# Reading a nanobody interface on TusE

A phenylalanine sits in a surface loop of our target, a bacterial sulfur relay protein of the TusE/DsrC/DsvC family. An isoleucine lies two residues along, and nearby helices add tyrosines and charged side chains. This is the patch our nanobody is modelled against. Every structure here is a prediction, and every change in binding is a computer's assessment of that prediction rather than a measurement.

Target: MAVIEYQGVSVAIDDDGYLAEPENWNEDVARAISENEGVGELTGDMMDVINFMRSYYKNYHSFPILNAVCKNVHQPQECVNEEFIDPLSAWKIAGLANPGEEVVSYLKR

Starting nanobody: QVQLQESGGGLVQAGGSLRLSCAVSGISASDYVSYWYRQAPGKQRELVAIIDPDGDTDYADSAKGRFTISRDNTKNTVYLQMDNLKPEDTAVYYCNAQGRRGDYWGQGTQVTVSS

Modelled complex:
């Protein structure tokens, strides 16, 4: 368990970089996690991806199909890999729970 | 009560095909994302294929070009068409449904591919 301090925001993360209390997520938390993941500044396009992932998770407790994310947020194909280090980094920035080894391996592709 | 029942497994020669079915009851077809996983003896379980309620799909690299996931919403049934099977595809295959209220698994169906 660690605490990120970024631009006046304190965020607790577990040893694998996942948000410790997902209910406390907001855009400032997302920015802190993005800095911790090495992704950097979150643009509006990146936030659209993050918000889609969060809405999808709320409905299904599942990661979204990666090739459909960009279509749904009206961005070019491959937007997730082009805007983030990998889909797993986007997942962590979205403040979503550790999805387990099978899915982590898939999201690091 | 949500129930998932796999069928269609069996013994097949390398190069052959099988179609697995996963009959789902107790949850609407629009309310879950479907997965196929597999687990070979002594190996970690791995994700094979995904289909969501909108019909979007994705595959693990080991399955691309050979396996096709599909669904029939009127029967609330999910399928995995497996073509050009190889001995390394030998595993127990599990269907899984992820929904707002829970994570549901079938009992698994054995696929054995002989050389």

Residues are numbered sequentially along each chain, not by an antibody scheme. Mutations are always in the nanobody, and each design is compared with the baseline, the best design so far.

## CDR1 and CDR2 around the central loop

We begin with Val33Ile/Pro53Arg/Asp56Ser. Val33 rests against the target's Tyr56, Tyr60 and Ser62, Pro53 against its Tyr60, and Asp56 against its Ile65 and Ala68. Predicted affinity decreases sharply. No reliable binding pose emerges, so there are no new contacts to read. Enlarging two residues beside the same tyrosine may crowd it.

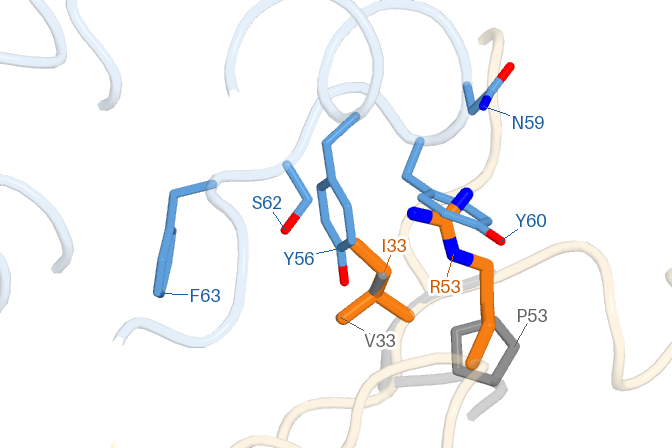
Val33Ile and Pro53Arg near the target's Tyr56, Tyr60 and Ser62, with old side chains gray, new ones orange and target residues blue. Throughout, dashed lines are the polar contacts of just the one model drawn; the discussion ignores those that don't recur across predictions.

Asp52Val/Asp56Glu/Asp58Ser changes three CDR2 aspartates. Asp52 hydrogen-bonds to the target's Tyr56 and touches its Ile65, as Asp56 also does. Asp58 hydrogen-bonds to the target's Tyr106 and forms a salt bridge with its Arg109. This design is predicted to bind far more weakly, and its placement is uncertain. Valine cannot make the first hydrogen bond and serine cannot make the salt bridge, either of which could matter.

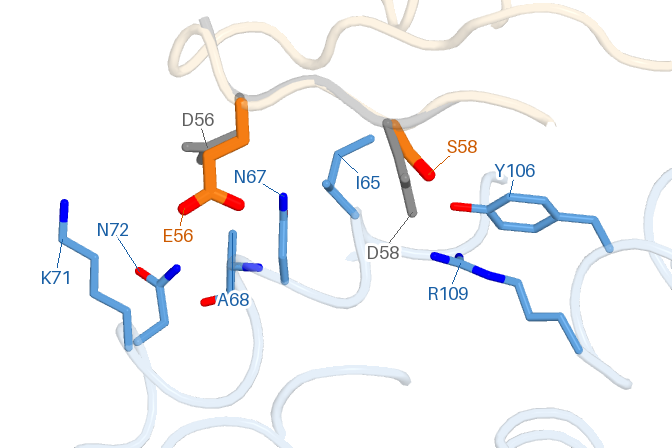
Asp58Ser and Asp56Glu with the target's Ile65, Asn67, Tyr106 and Arg109.

Val33Tyr/Tyr59Ile/Gly99Leu pairs the well-packed Val33 with two peripheral positions. Tyr59 grazes the target's Tyr106, and Gly99 brushes its Asn59, Tyr60 and His61. The combination is expected to hurt badly and yields no trustworthy complex. A ring may not fit in the valine's space, although the other mutations could contribute.

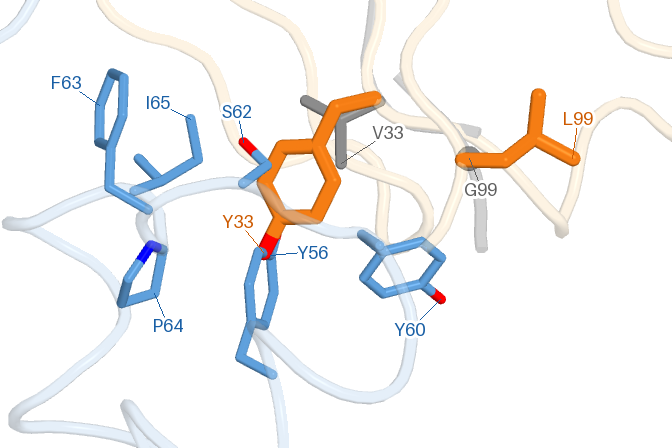
Val33Tyr and Gly99Leu beside the target's Tyr56, Tyr60 and Ser62.

In Pro53Leu/Thr57Val/Asp58Glu, the proline lies on the target's Tyr60, the threonine's backbone hydrogen-bonds to its Asn67, and the aspartate holds its Tyr106 and Arg109. The modelled interaction gets much weaker, with no settled pose. Glutamate keeps the charge but may reach too far, and losing proline may loosen CDR2.

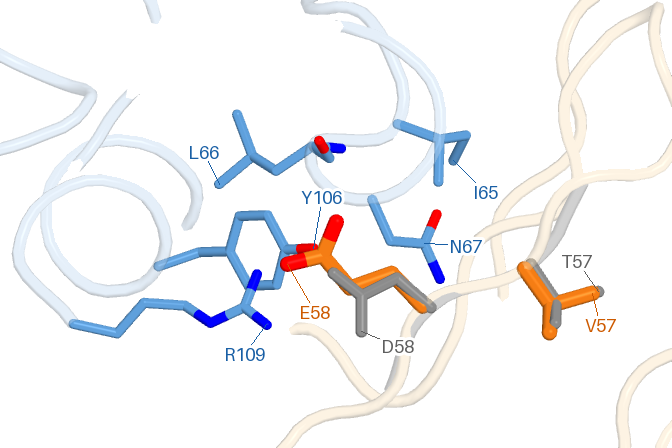
Asp58Glu and Thr57Val near the target's Asn67, Tyr106 and Arg109.

Next is Asp31Glu/Ile50Phe/Gly99Ile. Ile50 nestles among the target's Phe63, Ile65 and Tyr106, while Asp31 and Gly99 lightly touch the area around its Tyr60. Predicted affinity decreases. Phe50 keeps the same three partners, and the other two positions remain marginal. The contacts offer no clear explanation, though a rigid ring may fit less comfortably than isoleucine.

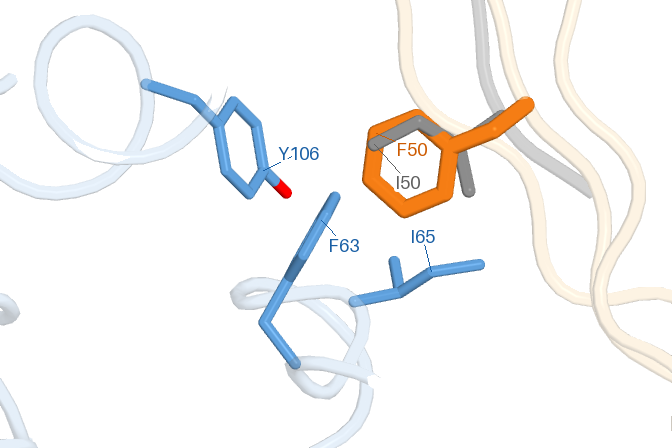
Ile50Phe among the target's Phe63, Ile65 and Tyr106.

Tyr32Arg/Tyr35Arg/Asp56Tyr spans both loops. Tyr32 skims the target's Tyr60, Tyr35 hydrogen-bonds to its Ser62 and leans on its Phe63, and Asp56 meets its Ile65 and Ala68. The set is predicted to be very damaging, and the nanobody finds no convincing position. One possible cost is placing arginine's charge against a hydrophobic ring.

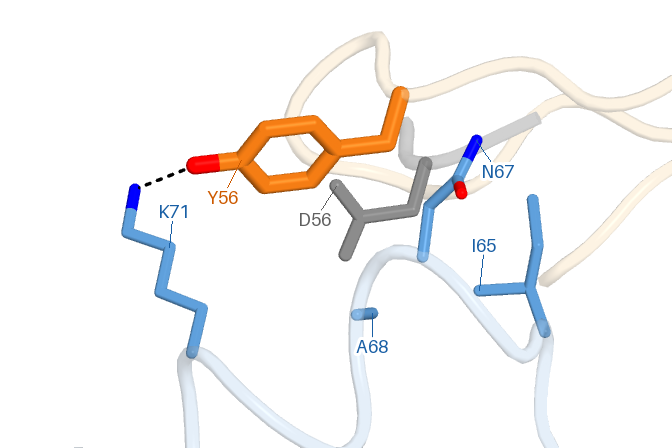
Asp56Tyr beside the target's Ile65, Ala68 and Lys71.

## The Tyr60 edge and CDR3

Asp31Trp/Val33Glu/Gly99Ala alters three neighbors of the target's Tyr60, of which only Val33 packs firmly against it. Predicted binding falls steeply, leaving the pose unresolved. Burying a carboxylate between the target's tyrosines would probably be costly, and the bulky tryptophan could add to the problem.

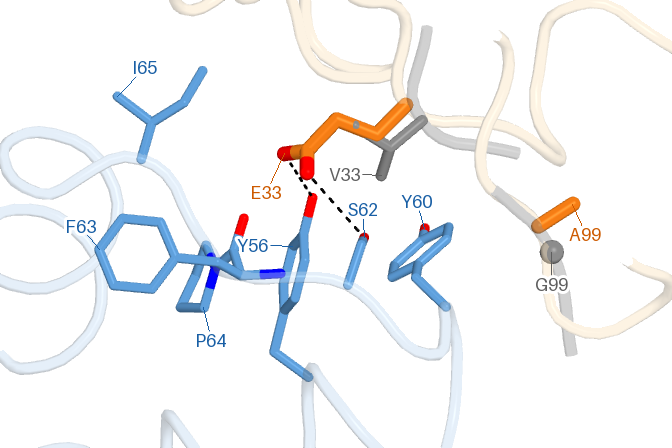
Val33Glu and Gly99Ala near the target's Tyr56, Tyr60 and Ser62.

Asp52Trp/Gly99Met/Arg100Thr changes the aspartate bonded to the target's Tyr56, the lightly engaged Gly99, and Arg100, which hydrogen-bonds with the target's Lys58, Asn59 and His61. The mutations are expected to hurt greatly, and no dependable pose results. Polar contacts are at stake in two loops, so the cause is hard to assign.

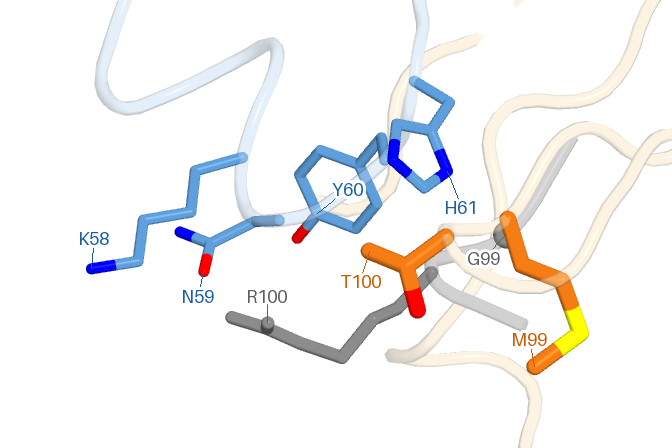
Arg100Thr and Gly99Met alongside the target's Lys58, Asn59, Tyr60 and His61.

With Asp31Asn/Tyr35Phe/Arg100Val, we replace a faint contact with the target's Tyr60, the hydroxyl bonded to its Ser62, and that same arginine. The changes are predicted to be tolerated, with affinity about level, and the baseline stays. Phe35 still packs on the target's Phe63, and Val100 touches its Asn59, but both positions lose their hydrogen bonds. The nanobody's Gln98 now meets the target's Ser62. Those lost bonds appear dispensable, perhaps because water can satisfy the same groups.

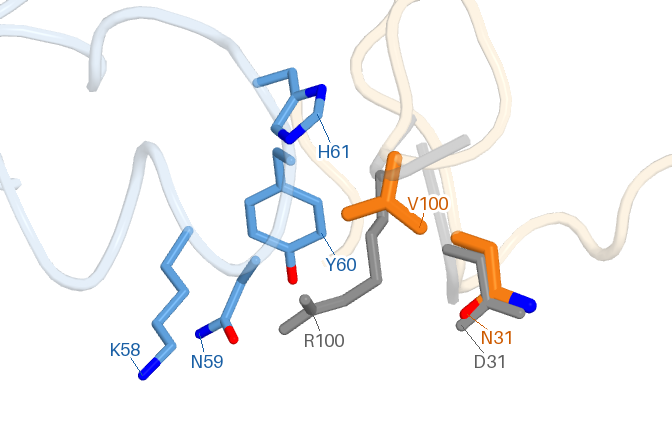
Arg100Val and Asp31Asn with the target's Lys58, Asn59, Tyr60 and His61.

Tyr35His/Tyr59Phe/Arg100Gly revisits Tyr35, on the target's Ser62 and Phe63, and Arg100, along its Lys58, Asn59 and His61. Tyr59 only grazes the target's Tyr106. This design is predicted to bind more tightly and becomes the baseline.

Gly100 makes a backbone-to-backbone hydrogen bond with the target's Asn59, while His35 and Phe59 touch only lightly. The nanobody's Gln98 gains a hydrogen bond to the target's Ser62, and its Asp61 a salt bridge to Arg109, although bonds to the target's Tyr56 and Glu101 disappear. The interface may be settling differently, and no single mutation can take the credit.

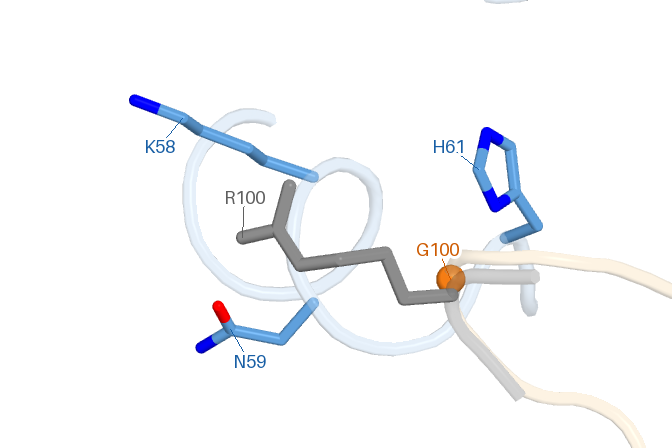
Arg100Gly next to the target's Lys58, Asn59 and His61.

On this baseline comes Ser30Met/Val33Met/Asp52Phe. Ser30 brushes the target's Tyr60, Val33 sits by its Tyr56, Tyr60 and Ser62, and Asp52 rests on its Ile65. The modelled interaction gets far weaker, and the complex cannot be placed reliably. All three side chains grow, which suggests crowding.

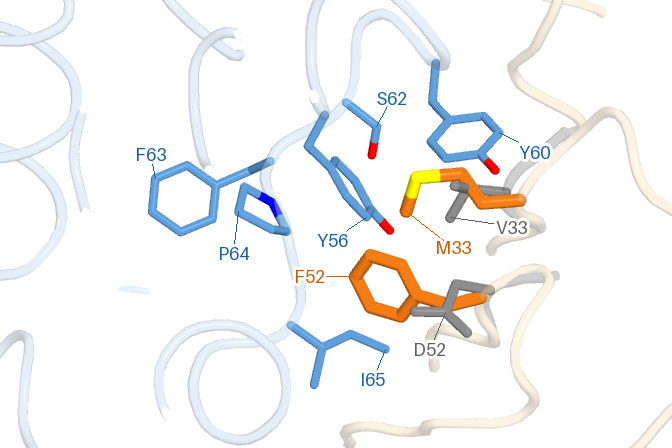
Val33Met and Asp52Phe near the target's Tyr56, Tyr60 and Ile65.

Gln98Thr/Gly99Leu/Arg101Lys stays within CDR3. Gln98 hydrogen-bonds to the target's Ser62, Gly99 hovers near its Tyr60, and Arg101 has no steady partner. Predicted affinity increases, and all three mutations carry forward.

Thr98 hydrogen-bonds to the backbone of the target's Tyr60, and Leu99 packs against that residue, while Lys101 remains free. His35 takes over the bond to the target's Ser62, and the backbone of Phe59 bonds to its Arg109. A closer grip on Tyr60 is a plausible reason. Gly99Leu also appeared in the unfavorable Val33Tyr design, a reminder that a mutation's companions matter.

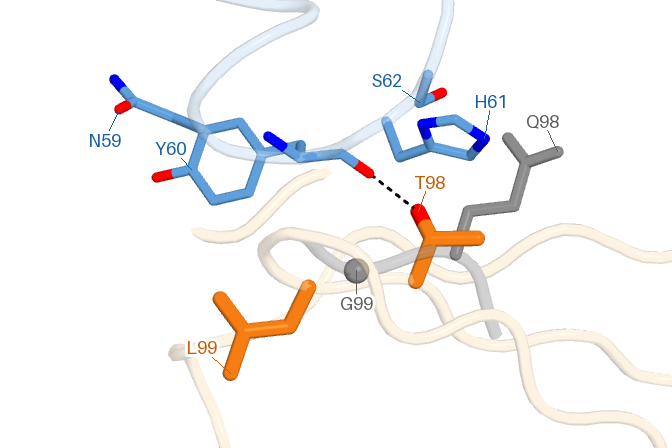
Gln98Thr and Gly99Leu beside the target's Asn59, Tyr60, His61 and Ser62.

Asp31Asn/Tyr32Ala/Asp103Glu works at the margins. Asp31 just reaches the target's Tyr60, and the other two have no stable contact in this baseline. The trio is predicted to be advantageous and forms the new baseline. Asn31 still grazes that tyrosine, Ala32 stays clear, and Glu103 now brushes the target's His61. Such faint contacts do not explain the gain.

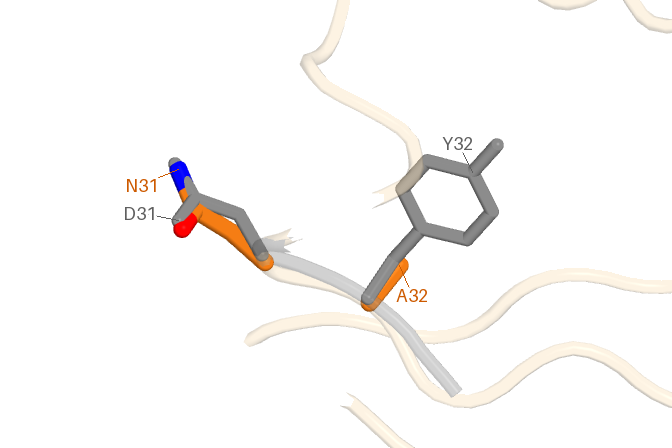
Asp31Asn and Tyr32Ala, with no target residue near enough to draw.

## Across the site, from Asn59 to Arg109

In His35Asp/Asp58Glu/Gly100Ser, all three original residues are engaged. His35 contacts the target's Ser62 and Phe63, Asp58 bonds with its Asn67, Tyr106 and Arg109, and Gly100 pairs with the backbone of its Asn59. Predicted affinity drops heavily, and no credible pose remains. A charge beside the target's Phe63 and an overlong acid at the nanobody's position 58 are both plausible causes.

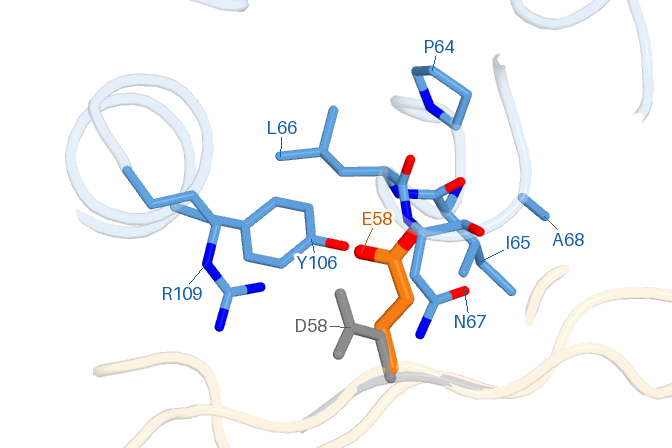
Asp58Glu among the target's Asn67, Tyr106 and Arg109.

Leu99Tyr/Gly100Lys/Lys101Gly replaces the residues that pack on the target's Tyr60, bond to its Asn59 and skim its His61, respectively. Predicted binding is essentially unchanged, so the baseline stands. Tyr99 bonds to the backbone of the target's Tyr60, and Lys100 keeps the backbone bond to its Asn59, which evidently does not require glycine. Packing on the target's Phe63 recedes while contacts with its Ile65 and Tyr106 appear, perhaps an even trade.

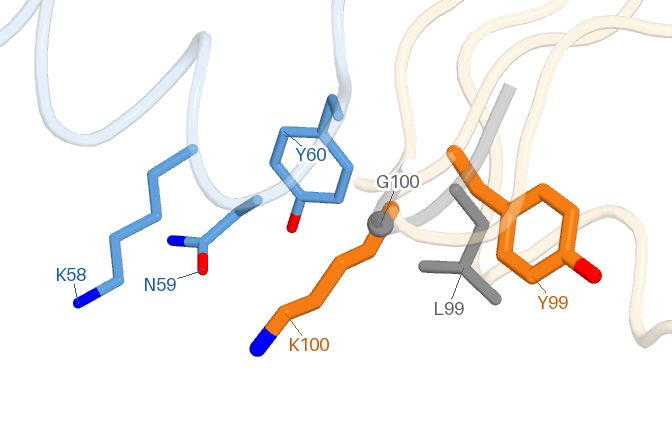
Gly100Lys and Leu99Tyr with the target's Lys58, Asn59 and Tyr60.

Now consider Ile50Val/Asp58Asn/Glu103Gly. Ile50 lies on the target's Phe63 and Ile65, Asp58 links its Asn67, Tyr106 and Arg109, and Glu103 grazes its His61. The design is predicted to bind much more weakly. Val50 no longer reaches the target's Phe63. Asn58 keeps the target's Tyr106 but loses its Asn67 and the salt bridge, and the nanobody's neighboring backbone bonds from Thr57 and Phe59 go too. The acid may organize this whole stretch, though the shorter valine could share the blame.

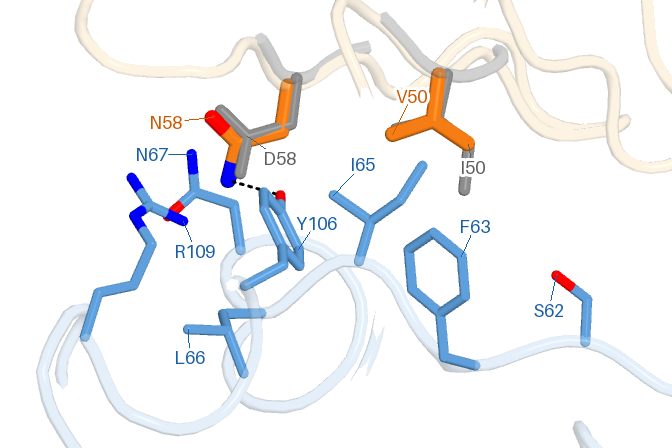
Asp58Asn and Ile50Val near the target's Phe63, Ile65, Asn67, Tyr106 and Arg109.

Asp56Met/Leu99Tyr/Gly102Leu touches both CDR2 and CDR3. In this baseline, Asp56 packs on the target's Ile65 and Ala68 and forms a salt bridge with its Lys71. Leu99 rests on the target's Tyr60, and Gly102 skims its His61. These mutations are expected to hurt substantially. Met56 retains only the alanine contact, Tyr99 and Leu102 touch weakly, and hydrogen bonds to the target's Tyr56 and Asn67 vanish. Since Leu99Tyr was tolerated in other company, the lost salt bridge is a reasonable but unproven suspect.

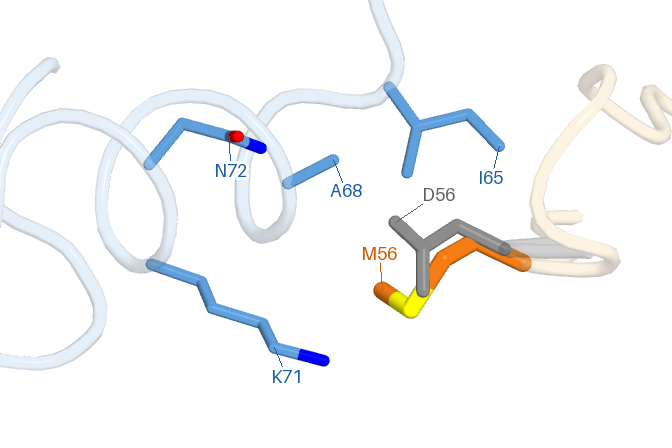
Asp56Met beside the target's Ile65, Ala68 and Lys71.

## What this target wants

The best design combines Tyr35His/Tyr59Phe/Arg100Gly, Gln98Thr/Gly99Leu/Arg101Lys and Asp31Asn/Tyr32Ala/Asp103Glu. It is predicted to bind far more tightly than the starting nanobody, with a confidently modelled interface.

Its sequence: QVQLQESGGGLVQAGGSLRLSCAVSGISASNAVSHWYRQAPGKQRELVAIIDPDGDTDFADSAKGRFTISRDNTKNTVYLQMDNLKPEDTAVYYCNATLGKGEYWGQGTQVTVSS

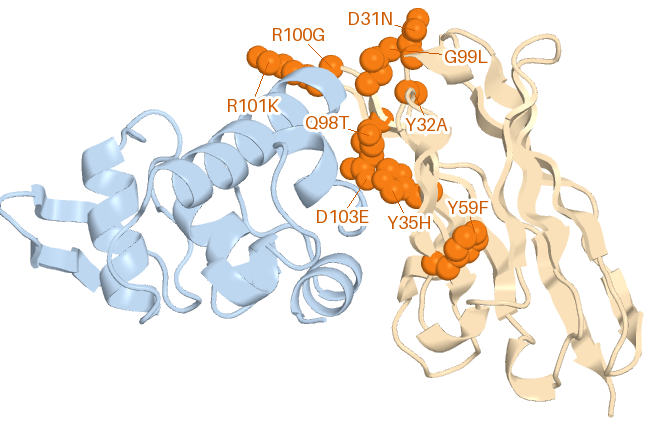
The whole final complex, with the target pale blue, the nanobody pale orange and side chains that differ from the start as orange spheres.

The predictions favor compact hydrophobic residues in the center: Val33 and Pro53 against the target's Tyr60, and Ile50 against its Phe63 and Ile65. The nanobody's position 35 accepts an uncharged ring, with histidine in the best design.

They also favor short acids in CDR2: Asp52 for the target's Tyr56, Asp56 for its Lys71, and Asp58 for its Asn67, Tyr106 and Arg109. The framework adds salt bridges from Arg45 to the target's Glu102 and from Asp61 to its Arg109, though these were never mutated.

CDR3 has more freedom. The favored arrangement uses Thr98 and Leu99 to hold the target's Tyr60, with a backbone bond from position 100 to its Asn59.

The predictions argue against extra bulk at the nanobody's positions 33, 52 and 53, charge at 33 or 35, resizing Ile50, and replacing any of the three CDR2 aspartates, even with glutamate. Because mutations always came in groups, these are patterns across designs rather than isolated effects.